# Side-chain changes in a nanobody directed at a Calothrix protein

The target is a nucleic acid binding protein from Calothrix sp. PCC 7507, or possibly one domain of it.

Target sequence: MKYLFDSNILIYHLRGSLNQRGSDLILEGLTGEGAYSIISKIELLGFNQTPAEEQQARLFLSGLQELELTSDIAEQTIQLRKNYKIKLPDAAN

Starting nanobody, numbered sequentially like the target: QVQLVESGGRLVQTGGSLRLSCAASGDTSSILVSGWFRQAPGKEREFVAAIRLSRGNTYYADSVAGRFTISRDNAKNTVALQMNSLKPEDTAIYYCAALSRESKSEPSYYWGQGTQVTVSS

Predicted structure:
């Protein structure tokens, strides 16, 4: 796993709002080892979207690896966040 | 550009099986993900299944898991949906979809015109 995308970058992709660097990272993730957490999926699909936007989101996420919330994955996510400054949702204490 | 054409939709009885195919043409080497969505009358289009073409990973909606199988078909330009143990609630127009890296700046999304599946009780 090389990239862990948070919900913000995924949302910006689906709205066509990424700059060139953001778009390059998304394409690298889709062709290589891009991932997202189930928390980011919940935020992305729980966001107020049209049916067409949801369909695109679900197809897009199928091109990335979904990380389940296990003890091992949670620890890996913590280390990746420390190294790459990837944001968590504000809903946690 | 990518063009997608679905085939195989027809009337089947409850408990029956059906295989749908999605033929892709155009810039097919740029396709990263292929999938199936469906839309029943009066409902929103919903995700059914997807396959990541480079790695073969598959993903299924809970309502079809264990009954449907998405796979690459013989030509690699064709993606199939094997539907077993069909129920009346599987009645829908089934759409093939693809996510492609055709543009260097953003991925592109493509949809077929759909194929009707009707499951009689």
């Amino acid at each position: 796993m090389k990239y862990l995308f948070d919900s913000n970058i995924l949302i910006y992709h689906l709205r066509g709002s990424l700059n060139q660097r953001g778009s390059d990272l998304i394409l690298e993730g889709l062709t290589g080892e891009g991932a997202y957490s189930i928390i980011s999926k919940i935020e992305l699909l729980g966001f107020n979207q049209t049916p067409a936007e949801e369909q695109q989101a679900r197809l897009f996420l199928s091109g990335l690896q979904e990380l389940e919330l296990t003890s091992d994955i949670a620890e890996q996510t913590i280390q990746l966040r420390k190294n790459y400054k990837i944001k968590l949702p504000d809903a946690a204490n | 550009q990518v063009q997608l054409v679905e085939s195989g939709g027809r009337l089947v009885q409850t408990g029956g099986s059906l295989r749908l195919s999605c033929a892709a043409s155009g810039d097919t080497s740029s396709i990263l993900v292929s999938g199936w969505f469906r839309q029943a009358p009066g409902k929103e289009r919903e995700f059914v299944a997807a396959i990541r073409l480079s790695r073969g990973n598959t993903y299924y909606a809970d309502s079809v898991a264990g009954r449907f199988t998405i796979s690459r078909d013989n030509a690699k330009n064709t993606v199939a949906l094997q539907m077993n143990s069909l129920k009346p609630e599987d009645t829908a127009i089934y759409y093939c979809a693809a996510l492609s890296r055709e543009s260097k700046s953003e991925p592109s999304y493509y949809w077929g015109q759909g194929t009707q599946v009707t499951v009689s009780s």

All structures and outcomes here are computed predictions, and no binding was measured.

## Contacts across the three binding loops

The first candidate carries histidine in place of Ser105, a CDR3 residue that grazes target Gln20, Ser23 and Leu27. The change reads as neutral for predicted binding, so the starting design remains the template on which changes are made. Histidine hydrogen-bonds to target Gln20 and, through its backbone, to Ser23, without evident benefit.

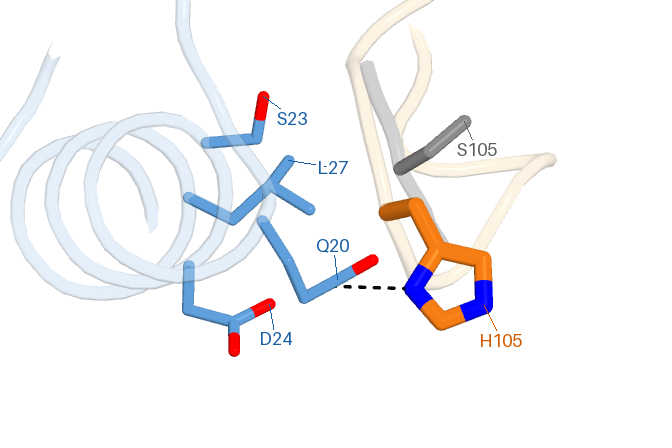
Histidine in place of Ser105 near target Gln20, Ser23, Asp24 and Leu27, with the old side chain gray, the new orange and the target blue. Dashes in these pictures mark polar contacts in a single prediction; only those that persist from model to model count as bonds in the text.

The next has phenylalanine in place of Leu32 (CDR1) and serine in place of Arg52 (CDR2). The leucine rests on target Leu30 and Thr31, while the arginine hydrogen-bonds to the target backbone at Gly29, Leu30, Gly32 and Gly63. The predicted outcome is a gain, and this candidate becomes the template. Phenylalanine covers target Leu27 and Leu30; serine gives up the hydrogen bonds, and binder Ser54 and Arg55 settle against the target. Better hydrophobic coverage may contribute, but the changes cannot be credited separately.

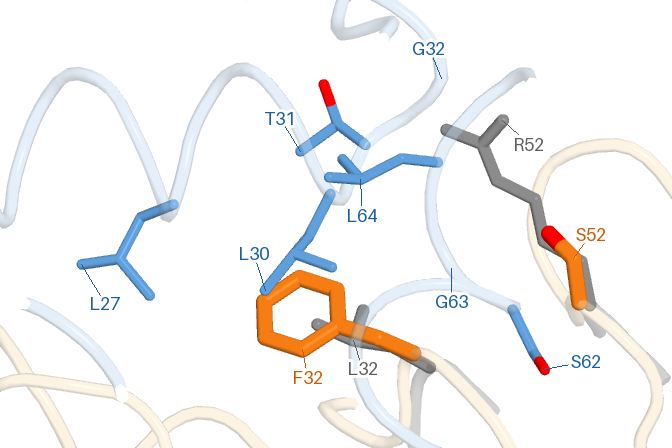
Phenylalanine in place of Leu32 and serine in place of Arg52, with target Leu27, Leu30, Thr31 and Gly63.

Isoleucine in place of Phe32 is then paired with serine in place of Leu99, a CDR3 residue lying against target Leu30, Leu59 and Phe60. With both, the complex is expected to be far less stable, and they are dropped. No reliable arrangement emerges. Either change could leave this nonpolar patch poorly covered.

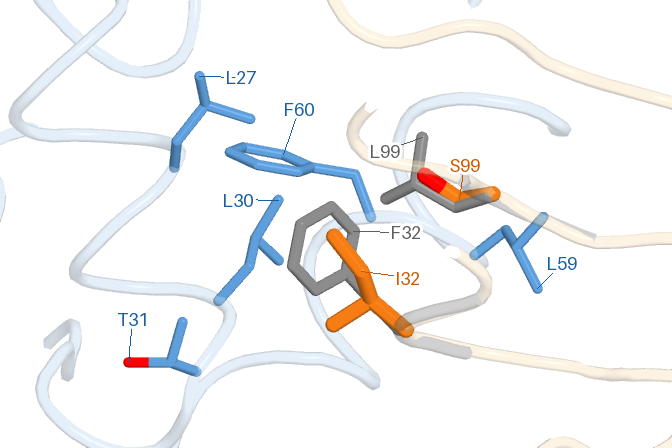
Isoleucine in place of Phe32 and serine in place of Leu99, overlaid on the template pose by target Leu27, Leu30, Leu59 and Phe60.

## The base of CDR3 and the edge of CDR2

Alanine in place of Tyr109 alters a residue that hydrogen-bonds to target His13 and contacts Gln56, Leu59 and Phe60. Predicted affinity falls sharply, and tyrosine stays. The model cannot place this nanobody with confidence, probably because a methyl group supplies neither the ring's surface nor its hydroxyl.

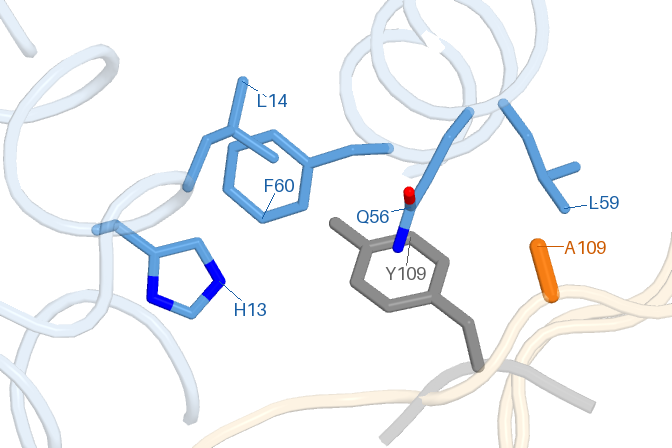
Alanine in place of Tyr109, with target His13, Gln56, Leu59 and Phe60.

Valine in place of Ala97 enlarges a residue that just reaches target Leu59. In the model, this variant looks like a much worse binder and is discarded. It yields no dependable complex. So slight a contact explains little, though a branched side chain might crowd the base of CDR3.

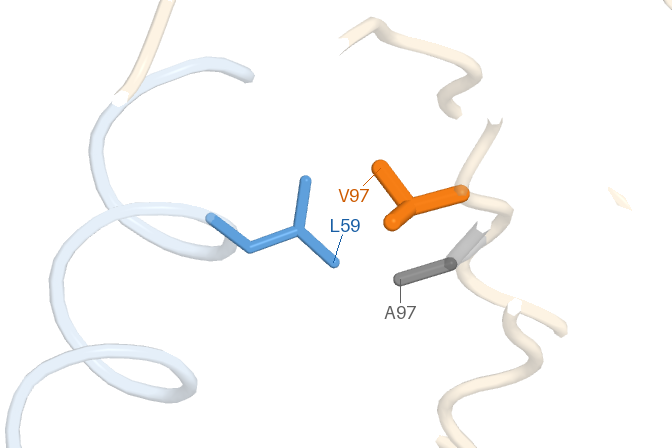
Valine in place of Ala97, beside target Leu59.

In CDR2, proline in place of Tyr59 removes a side chain that leans on target Ser62 and hydrogen-bonds to the Leu64 backbone. This appears inconsequential for predicted binding, and the template stands. Proline scarcely meets target Ser62, but binder Asn57 gains a hydrogen bond to that residue's backbone, perhaps compensating.

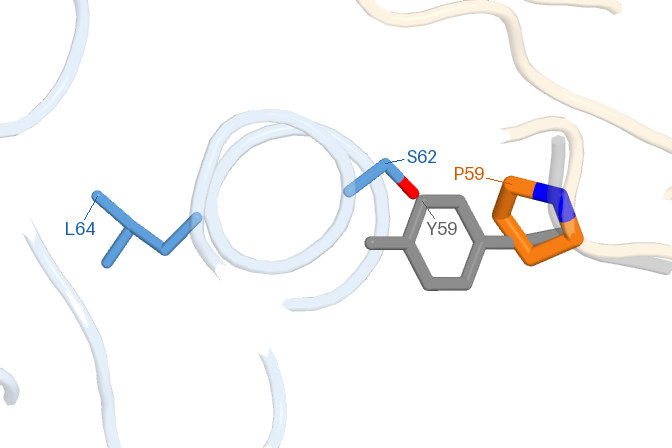
Proline in place of Tyr59, with target Ser62 and Leu64.

Lysine in place of Tyr59 alters the same contacts. Against the template, the computed outcome is even, and tyrosine is kept. Lysine hydrogen-bonds to target Tyr36 and the backbone of Leu61 and Leu64. Such polar contacts may merely replace bonds to water.

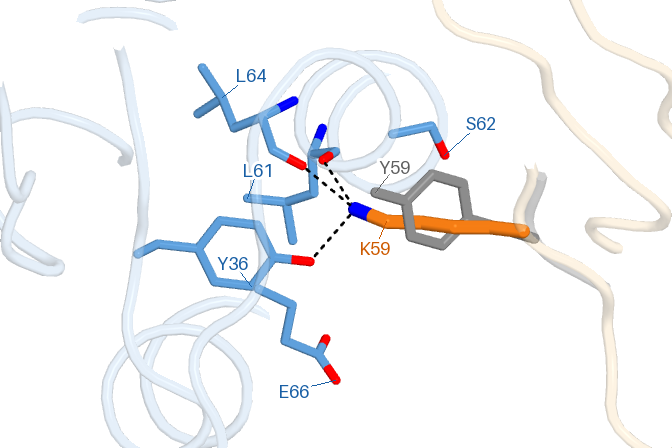
Lysine in place of Tyr59, with target Tyr36, Leu61, Ser62 and Leu64.

## The CDR3 loop and its neighbours

Tryptophan in place of Glu106 replaces a residue that touches target Gly16 and hydrogen-bonds to the Leu18 backbone. With it, the complex is predicted to be more stable, making this the new template. Tryptophan spreads across target Leu18, Asn19, Gln20 and Ser23 and hydrogen-bonds to Gln20. Its broad ring probably buries more surface where the target's loop meets a helix.

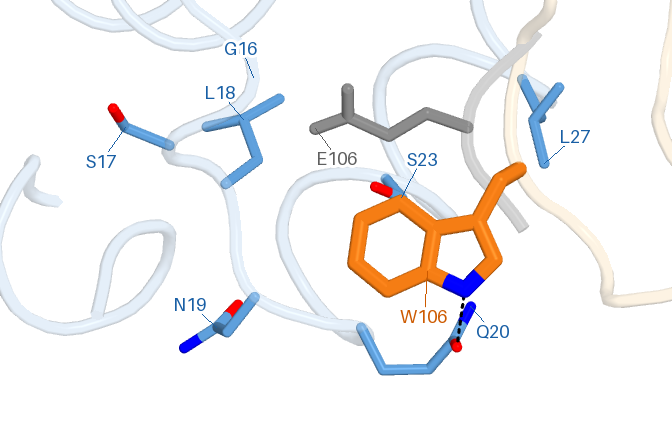
Tryptophan in place of Glu106, with target Gly16, Leu18, Asn19, Gln20 and Ser23.

Serine in place of Pro107 changes the adjacent residue, which sits against target His13 and Leu27. Modelled affinity is greatly diminished, so proline remains. No credible docking results, suggesting that proline both provides nonpolar contact and holds the loop in shape.

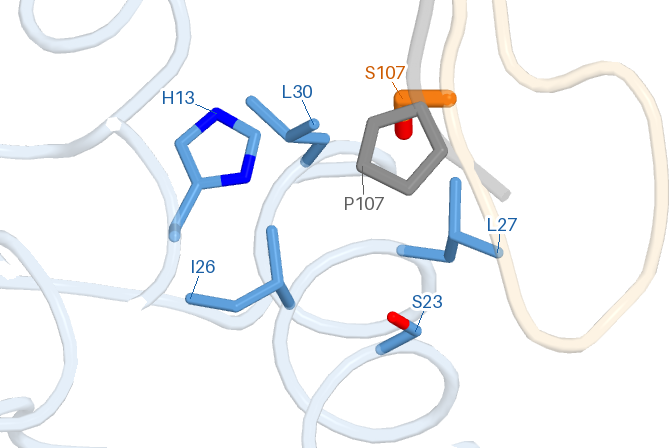
Serine in place of Pro107, overlaid on the template pose near target His13 and Leu27.

Another candidate combines glycine in place of Ser54, which touches target Thr31, with isoleucine in place of Leu99, which meets target Leu30, Leu59 and Phe60. It is predicted to bind about as well as the template and is not adopted. Isoleucine retains target Leu59 and Phe60, glycine skims Thr31, and binder Arg55 gains a hydrogen bond to target Gln65. A similar hydrophobic residue seems acceptable at position 99.

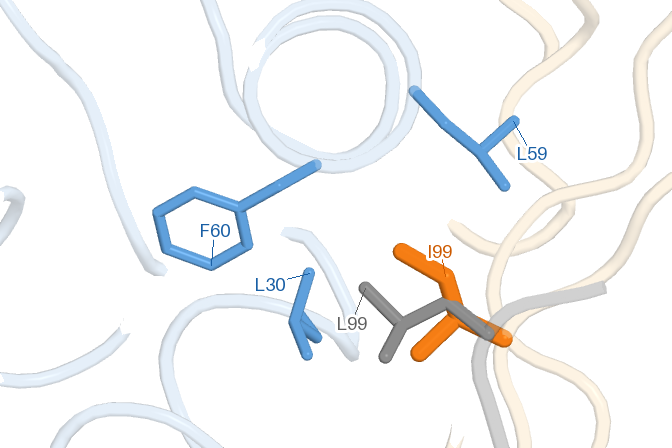
Isoleucine in place of Leu99, with target Leu30, Leu59 and Phe60.

Glutamate in place of Arg101 reverses the charge of a residue lying on target Leu27. This amounts to a large loss in predicted binding, and arginine stays. The binding geometry becomes uncertain; repulsion from nearby target Glu28 is one possible cause.

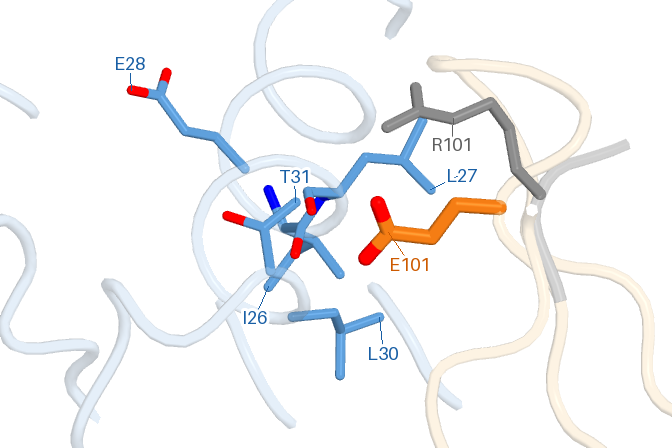
Glutamate in place of Arg101, overlaid on the template pose near target Leu27 and Glu28.

Tyrosine in place of Arg101 puts a ring at that same contact. The modelled outcome is a loss, though a smaller one, and the template holds. Tyrosine hydrogen-bonds to target His13 and contacts Leu27 and Leu30, but binder Leu99 loses target Leu30, and binder Trp106 loses target Asn19. Both replacements remove a positive charge, which may matter more than added contact.

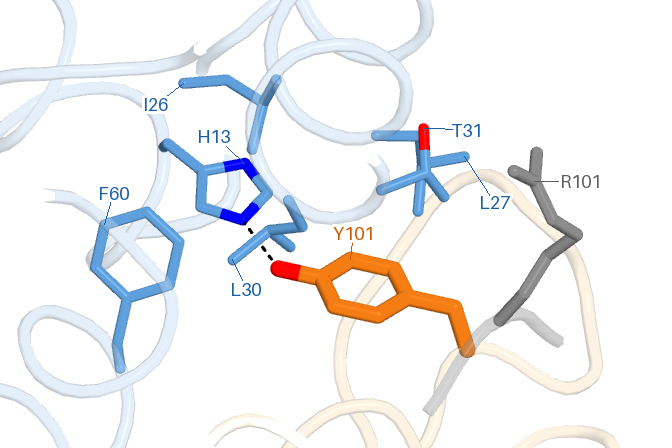
Tyrosine in place of Arg101, with target His13, Leu27 and Leu30.

Histidine in place of Ser105 now returns on the current template, where the serine's backbone hydrogen-bonds to target Gln20. The complex is expected to be more stable, and the change is carried forward. Histidine lies against target Gln20 and Asp24, hydrogen-bonding to Asp24 and, through its backbone, to Ser23. The Asp24 bond was absent earlier, so the intervening changes, perhaps neighbouring Trp106, may position the ring differently.

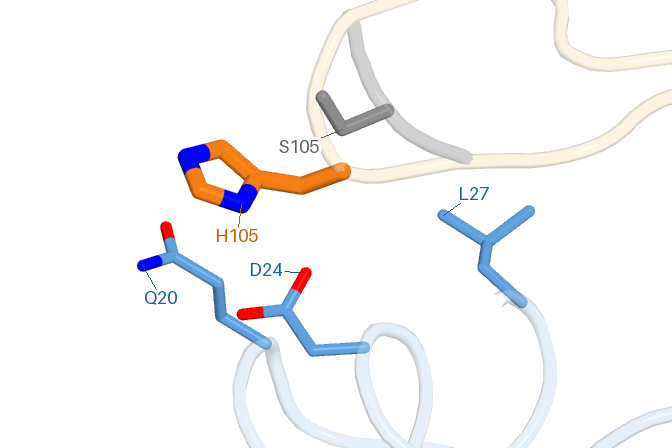
Histidine in place of Ser105, with target Gln20, Asp24 and Leu27.

## CDR1 and the surrounding contacts

Tyrosine in place of Phe32, which covers target Leu27 and Leu30, accompanies glutamate in place of Trp106, which spans target Leu18 to Ser23. Predicted affinity drops steeply, and both are rejected. Tyrosine keeps the leucine contacts, whereas glutamate only brushes target Ser23 and Leu27, and binder His105 loses its packing on target Asp24. Losing tryptophan is the likelier cause, although the added hydroxyl is not tested alone.

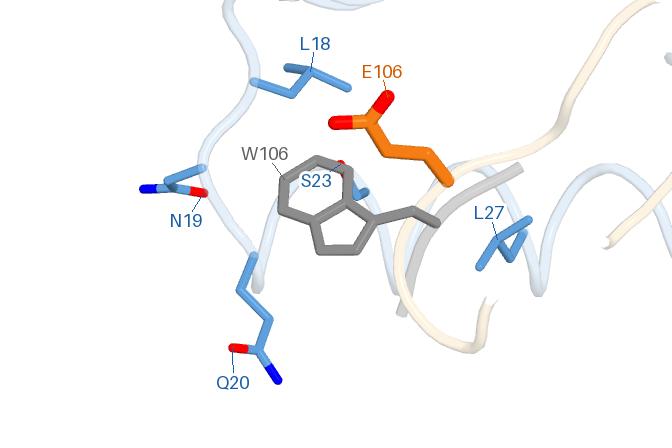
Glutamate in place of Trp106, with target Leu18, Asn19, Gln20, Ser23 and Leu27.

Glycine in place of Ser34 trims a residue in marginal contact with target Leu59. The variant looks neither better nor worse as a predicted binder, and serine is retained. The contact stays marginal, suggesting that this side chain contributes little.

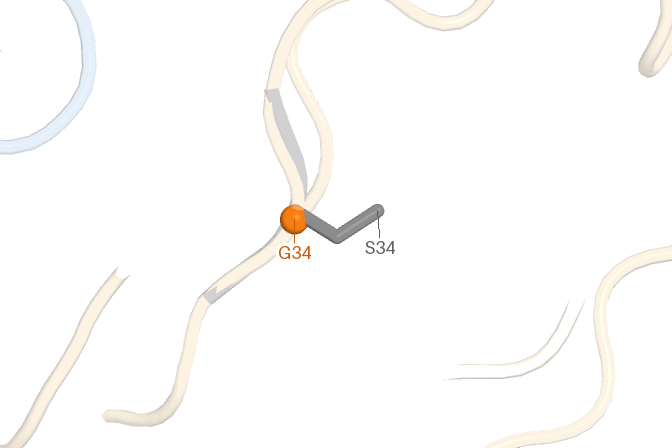
Glycine in place of Ser34, with no target residue close enough to be drawn.

Arginine in place of Tyr59, which rests on target Ser62, comes with proline in place of Leu99, which contacts target Leu30 and Phe60. The pair is a severe setback for predicted binding and is set aside. No trustworthy complex is obtained. Since position 59 tolerates other substitutions, proline distorting CDR3 is the more plausible, though unproven, explanation.

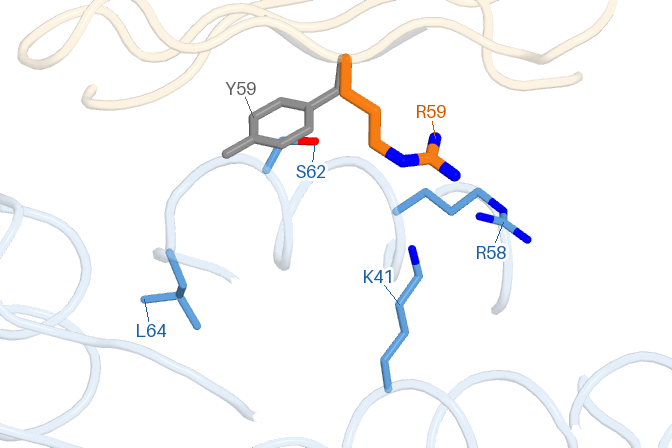
Arginine in place of Tyr59, overlaid on the template pose near target Lys41, Arg58, Ser62 and Leu64.

## What the target asks of a binder

The best design carries Phe32, Ser52, His105 and Trp106. Its interface is modelled with confidence, and it is predicted to bind far better than the starting nanobody.

Final sequence: QVQLVESGGRLVQTGGSLRLSCAASGDTSSIFVSGWFRQAPGKEREFVAAISLSRGNTYYADSVAGRFTISRDNAKNTVALQMNSLKPEDTAIYYCAALSRESKHWPSYYWGQGTQVTVSS

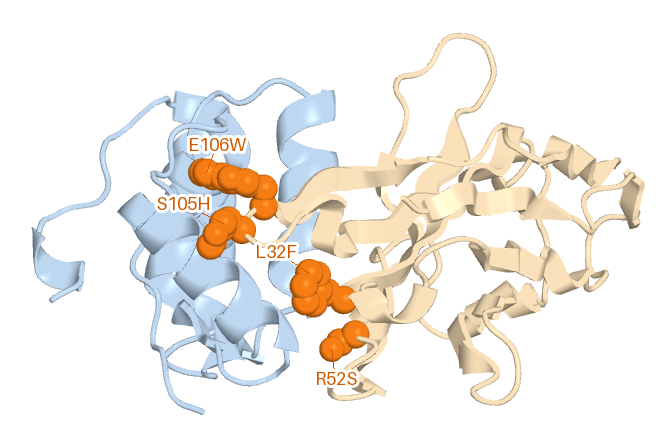
The final complex, with the target pale blue, the binder pale orange and the changed side chains as orange spheres.

The predictions favor nonpolar coverage of target Leu27, Leu30, Leu59 and Phe60, supplied by binder Phe32 (tested alongside Ser52), leucine or isoleucine at 99, Pro107 and Tyr109, whose hydroxyl also reaches target His13. They favor tryptophan at 106 against target Leu18 to Ser23 and, in that setting, histidine at 105 facing target Asp24. Arginine is preferred at 101 and a small residue at 97. Binder framework residues Phe37, Glu44, Arg45 and Phe47 contact the target helix spanning Pro51 to Leu59, but their importance is untested.

Binder positions 34, 54 and 59 appear more permissive. The predictions disfavor valine at 97, glutamate or tyrosine at 101, serine at 107 and alanine at 109. On evidence from paired changes only, they also caution against serine or proline at 99 and a return to glutamate at 106.